A tryptophan on one of the target's helices sits in the middle of this site, flanked by a leucine and a threonine, with a loop phenylalanine and several glutamates farther out. The target is a Myb/SANT-like domain-containing protein from Solanoideae, possibly a single domain of it, and the binder is a nanobody of 116 residues. All structures and binding outcomes here come from computation, and none has been measured.

Target sequence: MDLPGPNVHVFMTEEQQYEFLKLLAKVISKDYEFGSTFQEESWSIVTNQMQRMNPHLSVAHLKAKLRIFTSKYWLFSTLLARRGVQWDRRTNSMTYARPGVWISYSLEYPKGYPFRYEGIQPRLFDAMRDVFEAGVAID

Starting nanobody: EVQLVESGGGLVQAGGSLRLSCAASGSSVSNYVAGWYRQAPGKQRVVVASIFPTGSTKYSNSVKGRFTISRDNAKNTVYLQMNSLKPEDTAVYYCWLQDPDGKQYWGQGTQVTVSS

Co-folded model of the target and the binder:
Amino acid sequence: MDLPGPNVHVFMTEEQQYEFLKLLAKVISKDYEFGSTFQEESWSIVTNQMQRMNPHLSVAHLKAKLRIFTSKYWLFSTLLARRGVQWDRRTNSMTYARPGVWISYSLEYPKGYPFRYEGIQPRLFDAMRDVFEAGVAID
Amino acid sequence: EVQLVESGGGLVQAGGSLRLSCAASGSSVSNYVAGWYRQAPGKQRVVVASIFPTGSTKYSNSVKGRFTISRDNAKNTVYLQMNSLKPEDTAVYYCWLQDPDGKQYWGQGTQVTVSS
């Protein structure tokens, strides 16, 4: 018997993930400056818009998803910054000049293991960059 | 364990310059979002500048055009070049790093005092 209340897991399609990130980036660029903190009023705006695409989404689901995106973005960005790492954005394929390049990264950041062969979907990565490199604190 | 040591603070006349350094140990600074925060007496700690793993930089409006954040990966050091200093820049300046998991590391702080 399922428990009442919000779903423990709410699936977001890739398109919903992309639209969420784009909406965050738009609100940030319009209403926030570097060093400011994303406000609960803006979360309400974002959540209301996202509920038009998926009515089961709550602010708590979106905040949890953003924490996952944050970790994913910085793990992948760190990998891309290493010498000998190539990302083919057309195929979303990862290649390495030598096996040691990947091995060194994966020992330091085991959570980055999913990036061995594929990166973040390129349009998602671009949207993530607009959010996370804005320098606005979002909890 | 990542450790951060700031240096380069001190007393300077208005219009002068200082360069703050943040030497990191325990990991490469190139893996991190790095930044400088400052805290004036009686005020909250606020961000001054950030440099991202991608190499891009951001500045608060109060310091844009006067301060420059940079990173020297060979020396494992983050810098803040502070030019055209004003009395309102007087604060304790903190080096800050954030790893890919979101864990934050702070230095002990270095005092900058700008006299009029």
């Amino acid at each position: 018997m399922d428990l009442p209340g919000p779903n423990v897991h709410v699936f977001m399609t890739e398109e919903q993930q992309y639209e969420f990130l784009k909406l965050l980036a738009k609100v940030i660029s319009k209403d926030y400056e570097f060093g400011s903190t994303f406000q609960e009023e803006s979360w309400s705006i974002v959540t209301n818009q996202m509920q038009r695409m998926n009515p089961h989404l709550s602010v708590a689901h979106l905040k949890a998803k953003l924490r996952i995106f944050t970790s994913k973005y910085w793990l992948f960005s760190t990998l891309l910054a290493r010498r000998g790492v190539q990302w083919d954005r057309r195929t979303n394929s990862m290649t390495y000049a030598r096996p040691g390049v990947w091995i060194s990264y994966s020992l330091e950041y085991p959570k980055g293991y999913p990036f061995r062969y594929e990166g973040i979907q390129p349009r998602l990565f671009d949207a993530m960059r607009d959010v996370f490199e804005a320098g606005v604190a979002i909890d | 364990e990542v450790q951060l040591v700031e240096s380069g603070g001190g007393l300077v006349q208005a219009g002068g310059s200082l360069r703050l350094s943040c030497a990191a140990s325990g990991s490469s600074v190139s893996n991190y979002v790095a930044g400088w925060y400052r805290q004036a007496p009686g005020k909250q700690r606020v961000v001054v500048a950030s440099i991202f793993p991608t190499g891009s930089t951001k500045y608060s409006n109060s310091v844009k055009g006067r301060f420059t954040i940079s990173r020297d990966n060979a020396k494992n050091t983050v810098y803040l070049q502070m030019n055209s200093l004003k009395p309102e820049d007087t604060a304790v300046y903190y080096c800050w790093l954030q790893d890919p998991d979101g864990k934050q590391y702070w230095g002990q702080g270095t005092q900058v005092t700008v006299s009029s």

Residues are numbered sequentially along each chain, without an antibody numbering scheme. In the starting model, binder residues V33, F52, P53 and P100 surround that tryptophan, target W74. Binder V47, S50 and K58 lie against the target's F34. Among the polar contacts, binder T54 and S56 hydrogen bond to target E133, binder S27 and N31 hydrogen bond to target E108, and binder D101 forms a salt bridge with target K111.

Trial 1. When P100→Y is introduced, the predicted complex with the target is much weaker. The proline, in CDR3, rests against target W74, L75 and Y109. With tyrosine the binder has no reliable placement, so there are no new contacts to read. The large aromatic ring may not fit among these side chains, and the loop also gives up the backbone restraint that proline provides.

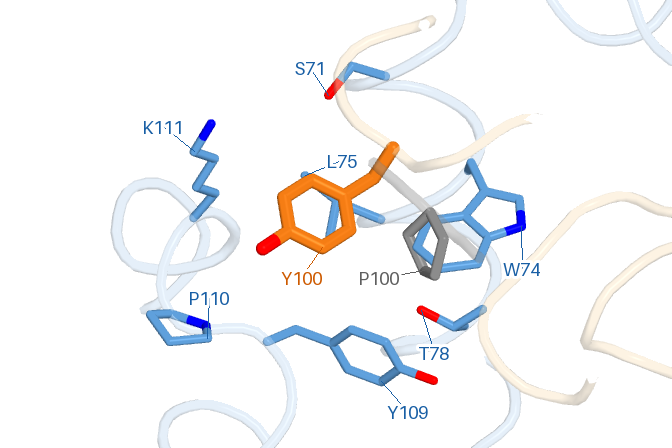
P100→Y near target W74, L75 and Y109, with the old side chain in gray, the new one in orange and target residues in blue. The close-ups each come from a single predicted structure, whose polar contacts are dashed; some don't hold up in repeat predictions, and the text doesn't count them.

Trial 2. Carrying P100→D, the binder forms a predicted interaction far weaker than that of the best design so far, still the starting sequence. The proline's contacts with target W74, L75 and Y109 give way to an uncertain binding mode. Aspartate is much smaller than tyrosine, so bulk alone is unlikely to explain both results. Burying a charge here would be costly, and both mutations remove the compact, rigid proline ring.

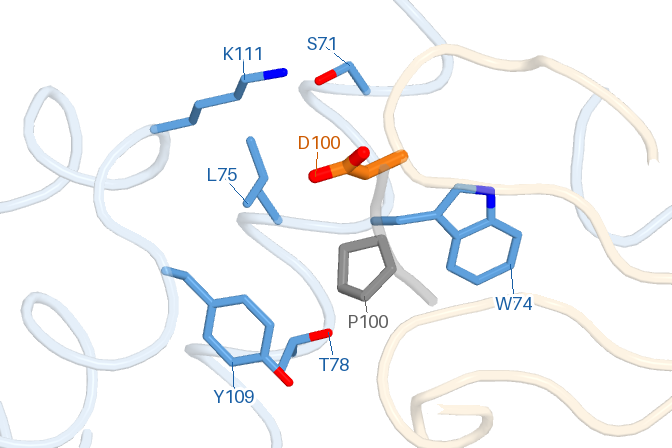
P100→D among target W74, L75, T78 and Y109.

Trial 3. If D101→E is tested, it should come out ahead of the best design so far. In CDR3, the aspartate's salt bridge with target K111 dwindles to a glancing contact from the glutamate, and binder S27 loses its hydrogen bond to target E108. These losses do not explain the predicted gain. The longer side chain may sit more comfortably while keeping a negative charge near the lysine. E101 is carried forward.

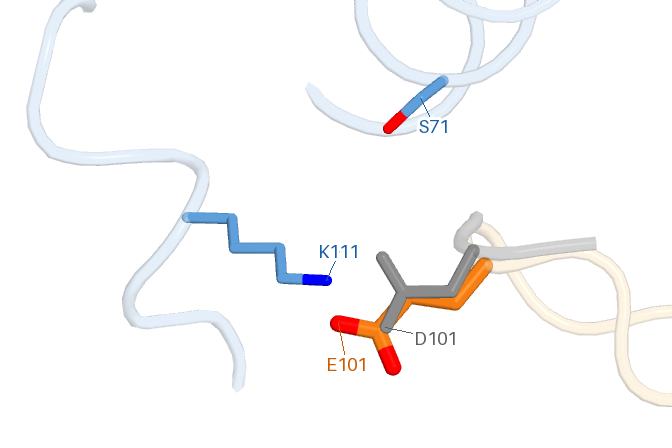
D101→E beside target S71 and K111.

Trial 4. With the best design so far as the baseline, S56→A sharply lowers predicted affinity. The CDR2 serine hydrogen bonds to target E133, and the alanine variant cannot be placed with confidence. Alanine is essentially serine without its hydroxyl, which suggests that this group matters, either as a partner for the carboxylate or as a support for the loop's shape.

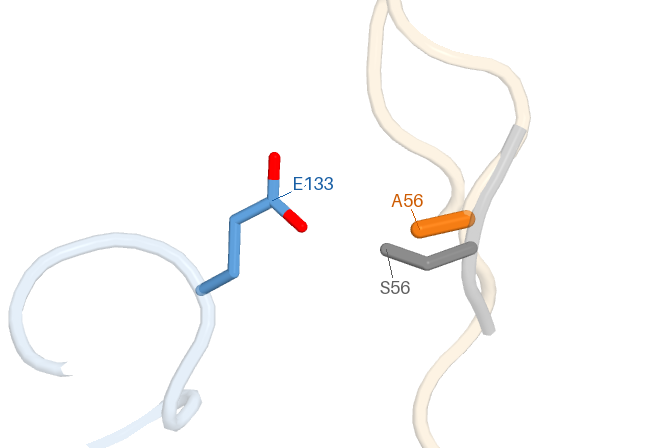
S56→A next to target E133.

Trial 5. With K58→Y introduced, the modelled complex is much weaker. The lysine, in CDR2, lies along target F34, and the tyrosine variant settles into no dependable arrangement. An aromatic ring can pair well with phenylalanine, but only if the geometry allows. Lysine offers a flexible hydrocarbon stem and a positive tip near the acidic target E133, and losing either could account for the drop.

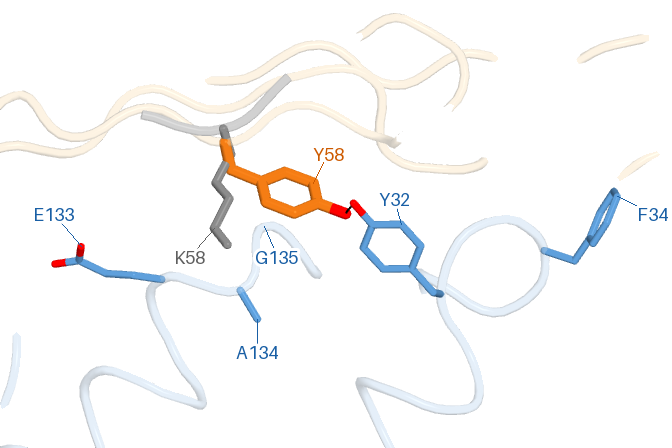
K58→Y near target F34, E133 and A134.

Trial 6. Carrying P100→V, the binder is expected to hold the target far more weakly than the best design so far does. In that design the proline touches target T78 as well as W74, L75 and Y109, while the valine variant has no trustworthy position on the target. Valine is nonpolar and close to proline in size, so this result points toward the ring's particular shape or its hold on the CDR3 backbone.

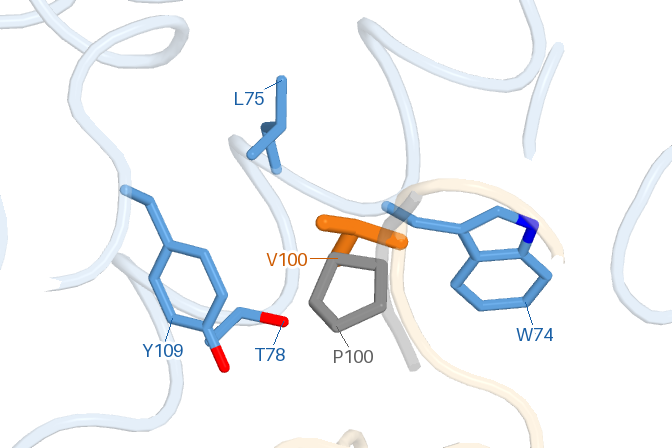
P100→V, laid onto the earlier design's pose, with target W74, L75, T78 and Y109.

Trial 7. If F52→I is tested, it should fall far behind the best design so far. The CDR2 phenylalanine presses against target W74 and E133, and with isoleucine the model loses any clear binding mode. Isoleucine keeps the hydrophobic character but is shorter and branched. A broad, flat ring is probably what allows this position to reach both target residues.

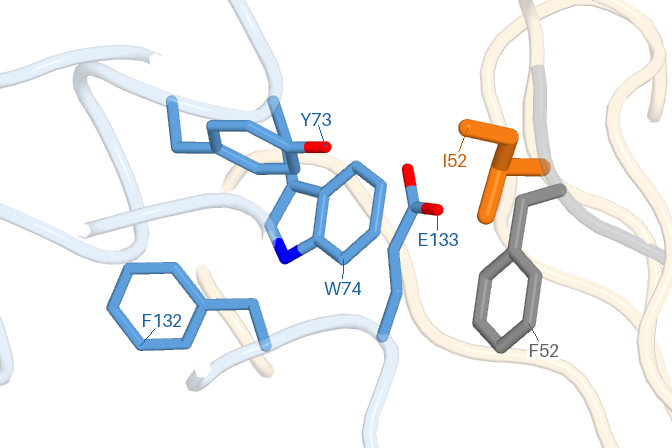
F52→I with target Y73, W74, F132 and E133.

Trial 8. Against the best design so far, G102→Q raises predicted affinity for the target. The CDR3 glycine makes no consistent contact, whereas the glutamine reaches target T70, one helical turn from W74. The gain plausibly comes from covering more of the helix without displacing an existing contact, and an uncharged polar side chain suits a threonine neighbor. Replacing glycine may also steady the loop. Q102 is carried forward with E101.

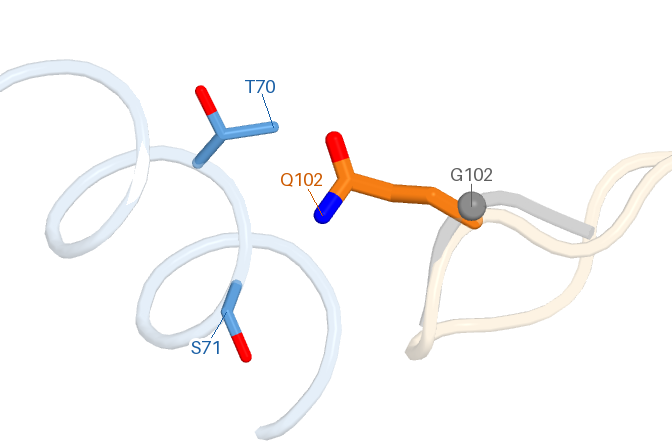
G102→Q beside target T70 and S71.

Trial 9. When P100→L is introduced, the computed complex is much weaker. The proline's fit against target W74, L75, T78 and Y109 again gives way to an unresolved placement. Aromatic, acidic and two aliphatic replacements have now fared alike. The simplest inference is that this position depends on proline itself, for its shape, its backbone restraint or both.

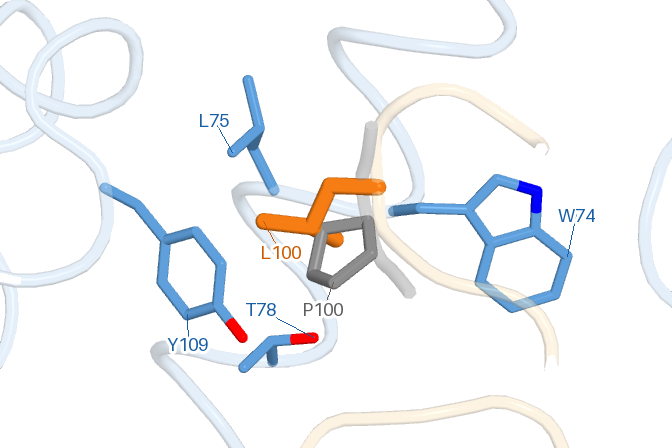
P100→L, laid onto the earlier design's pose, with target W74, L75, T78 and Y109.

Trial 10. Carrying P53→F, the binder forms a weaker predicted interaction than the best design so far. The CDR2 proline touches target W74 and S77. Phenylalanine keeps both and adds T78, and binder Q98 comes up against W74. However, binder N31 loses its backbone hydrogen bond and its packing with T78, and binder F52 loses contact with W74. The larger ring appears to gain its own contacts by displacing more valuable ones.

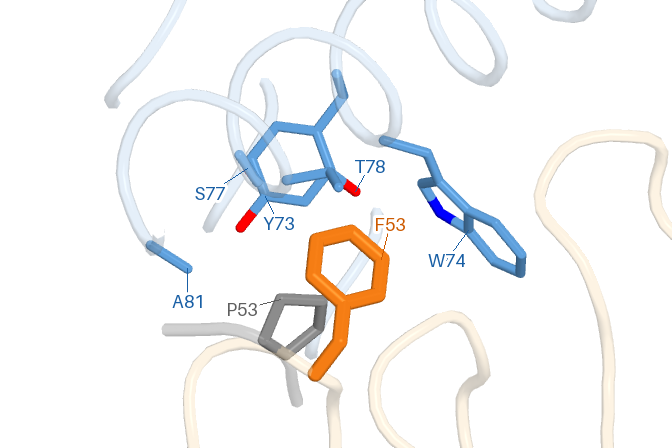
P53→F near target W74, S77, T78 and A81.

Trial 11. If E101→Q is tested, it should come out behind the best design so far. The glutamate only grazes target K111, and the glutamine brushes target Y109 instead. The two side chains are nearly the same size, so the loss of charge is the likely cause. Together with trial 3, this suggests that an acidic group near K111 helps even without a close salt bridge.

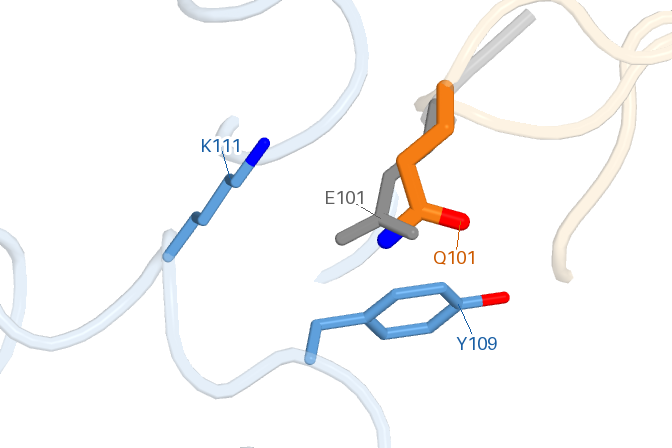
E101→Q with target Y109 and K111.

Trial 12. Taking the best design so far as the baseline, T54→S raises computed affinity. The CDR2 threonine both hydrogen bonds to target E133 and leans against it. Serine keeps only the hydrogen bond, and binder P53 loses its contact with target S77. The hydroxyl therefore seems to be the useful part. Removing the methyl may let it approach more freely, though the contacts alone do not explain the gain. S54 is carried forward with E101 and Q102.

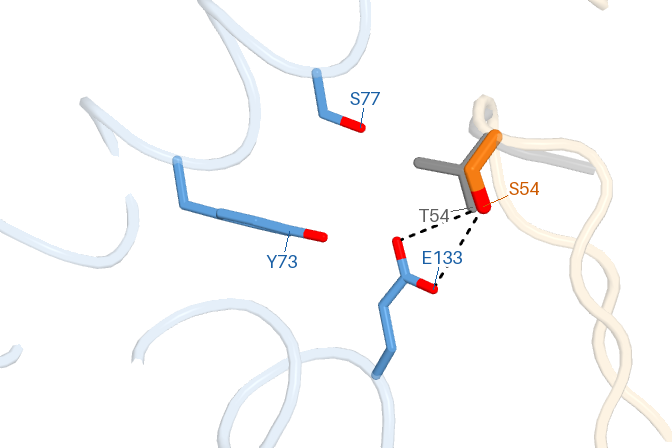
T54→S near target Y73, S77 and E133.

Trial 13. With K58→M in place, the predicted complex is much weaker. The lysine's contact with target F34 gives way to a model with no reliable orientation. Methionine is long and flexible like lysine, so rigidity alone is unlikely to explain both this result and the tyrosine one. Both replacements remove the positive charge, which may be valuable near target E133, although no salt bridge is seen.

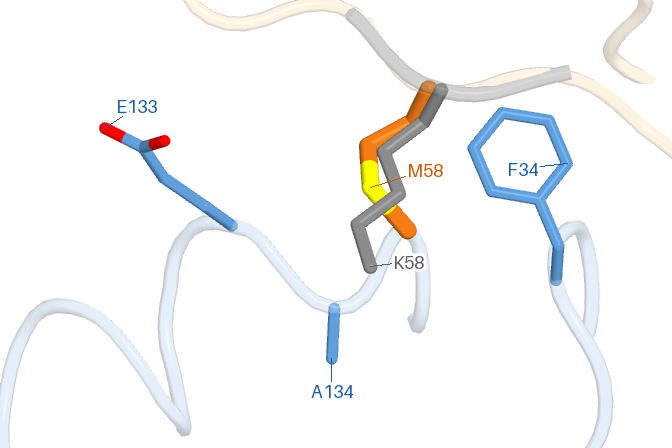
K58→M near target F34, E133 and A134.

Trial 14. Carrying P53→R, the binder is predicted to engage the target far more weakly than the best design so far. The proline sits against target W74, and the arginine variant cannot be positioned with any certainty. Like phenylalanine, arginine is much larger than proline and frees the backbone, which suggests that this spot prefers a compact, rigid residue. A charge close to the tryptophan may add to the cost.

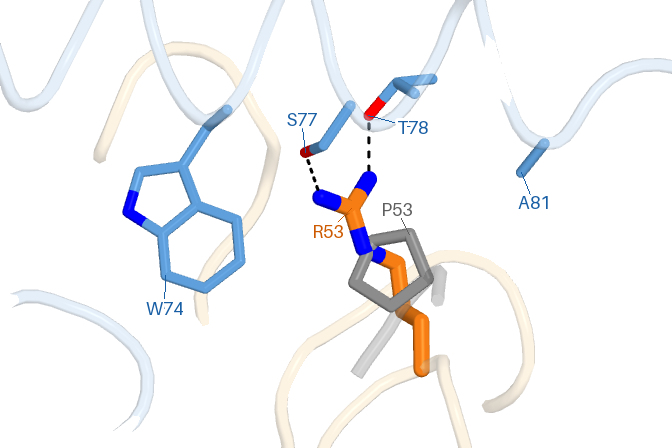
P53→R with target W74, S77, T78 and A81.

Trial 15. If Y59→M is tested, it should come out about level with the best design so far. At this CDR2 position, tyrosine and methionine each make only marginal contact with target F34. The side chain probably contributes little to the interface, and Y59 stays.

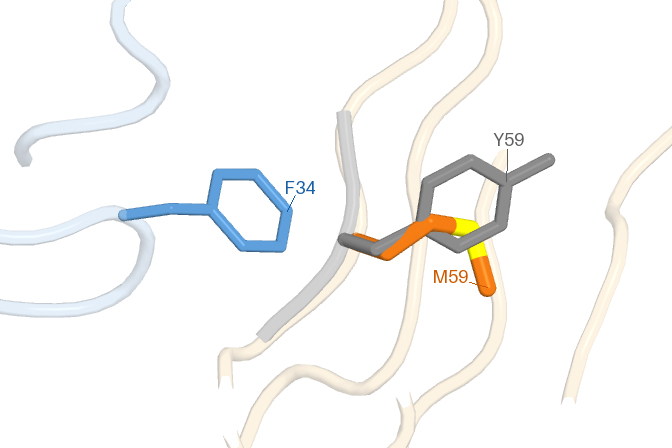
Y59→M near target F34.

The best design overall is the one from trial 12, which combines T54→S, D101→E and G102→Q. It is predicted to bind far better than the starting nanobody, with a confidently modelled interface.

Final nanobody: EVQLVESGGGLVQAGGSLRLSCAASGSSVSNYVAGWYRQAPGKQRVVVASIFPSGSTKYSNSVKGRFTISRDNAKNTVYLQMNSLKPEDTAVYYCWLQDPEQKQYWGQGTQVTVSS

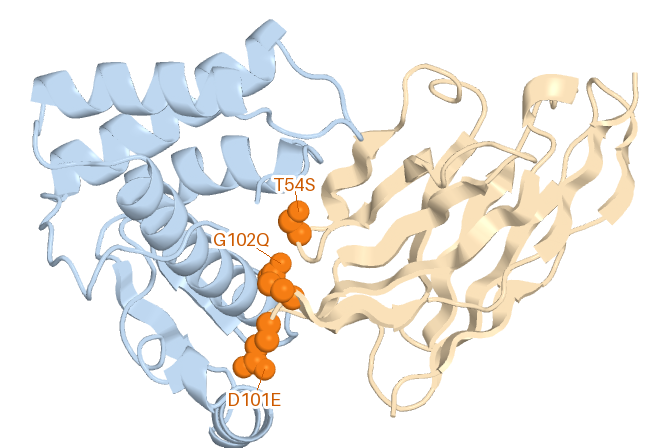
The whole final complex, with the target in pale blue, the binder in pale orange and the side chains that differ from the start as orange spheres.

The predictions favor a binder that closely surrounds target W74 with V33, F52, P53 and P100. They call for proline at position 100, an aromatic ring at 52 and a compact residue, preferably proline, at 53. Binder N31, never mutated here, links this cluster to target T78, R82, E108 and Y109. On the other side, binder V47, S50 and K58 cover target F34, and N61 hydrogen bonds to target E33. Lysine is preferred at 58, while 59 tolerates methionine.

Around this core, the predictions favor small hydroxyl side chains near target E133. That means serine at binder positions 54 and 56, although the S56 hydrogen bond is not among the final model's contacts. They also favor glutamate at 101, near target K111, and glutamine at 102, reaching target T70. They disfavor replacing either proline beside W74, trading the ring at 52 for a branched chain, removing the hydroxyl at 56, or neutralizing the charge at 58 or 101.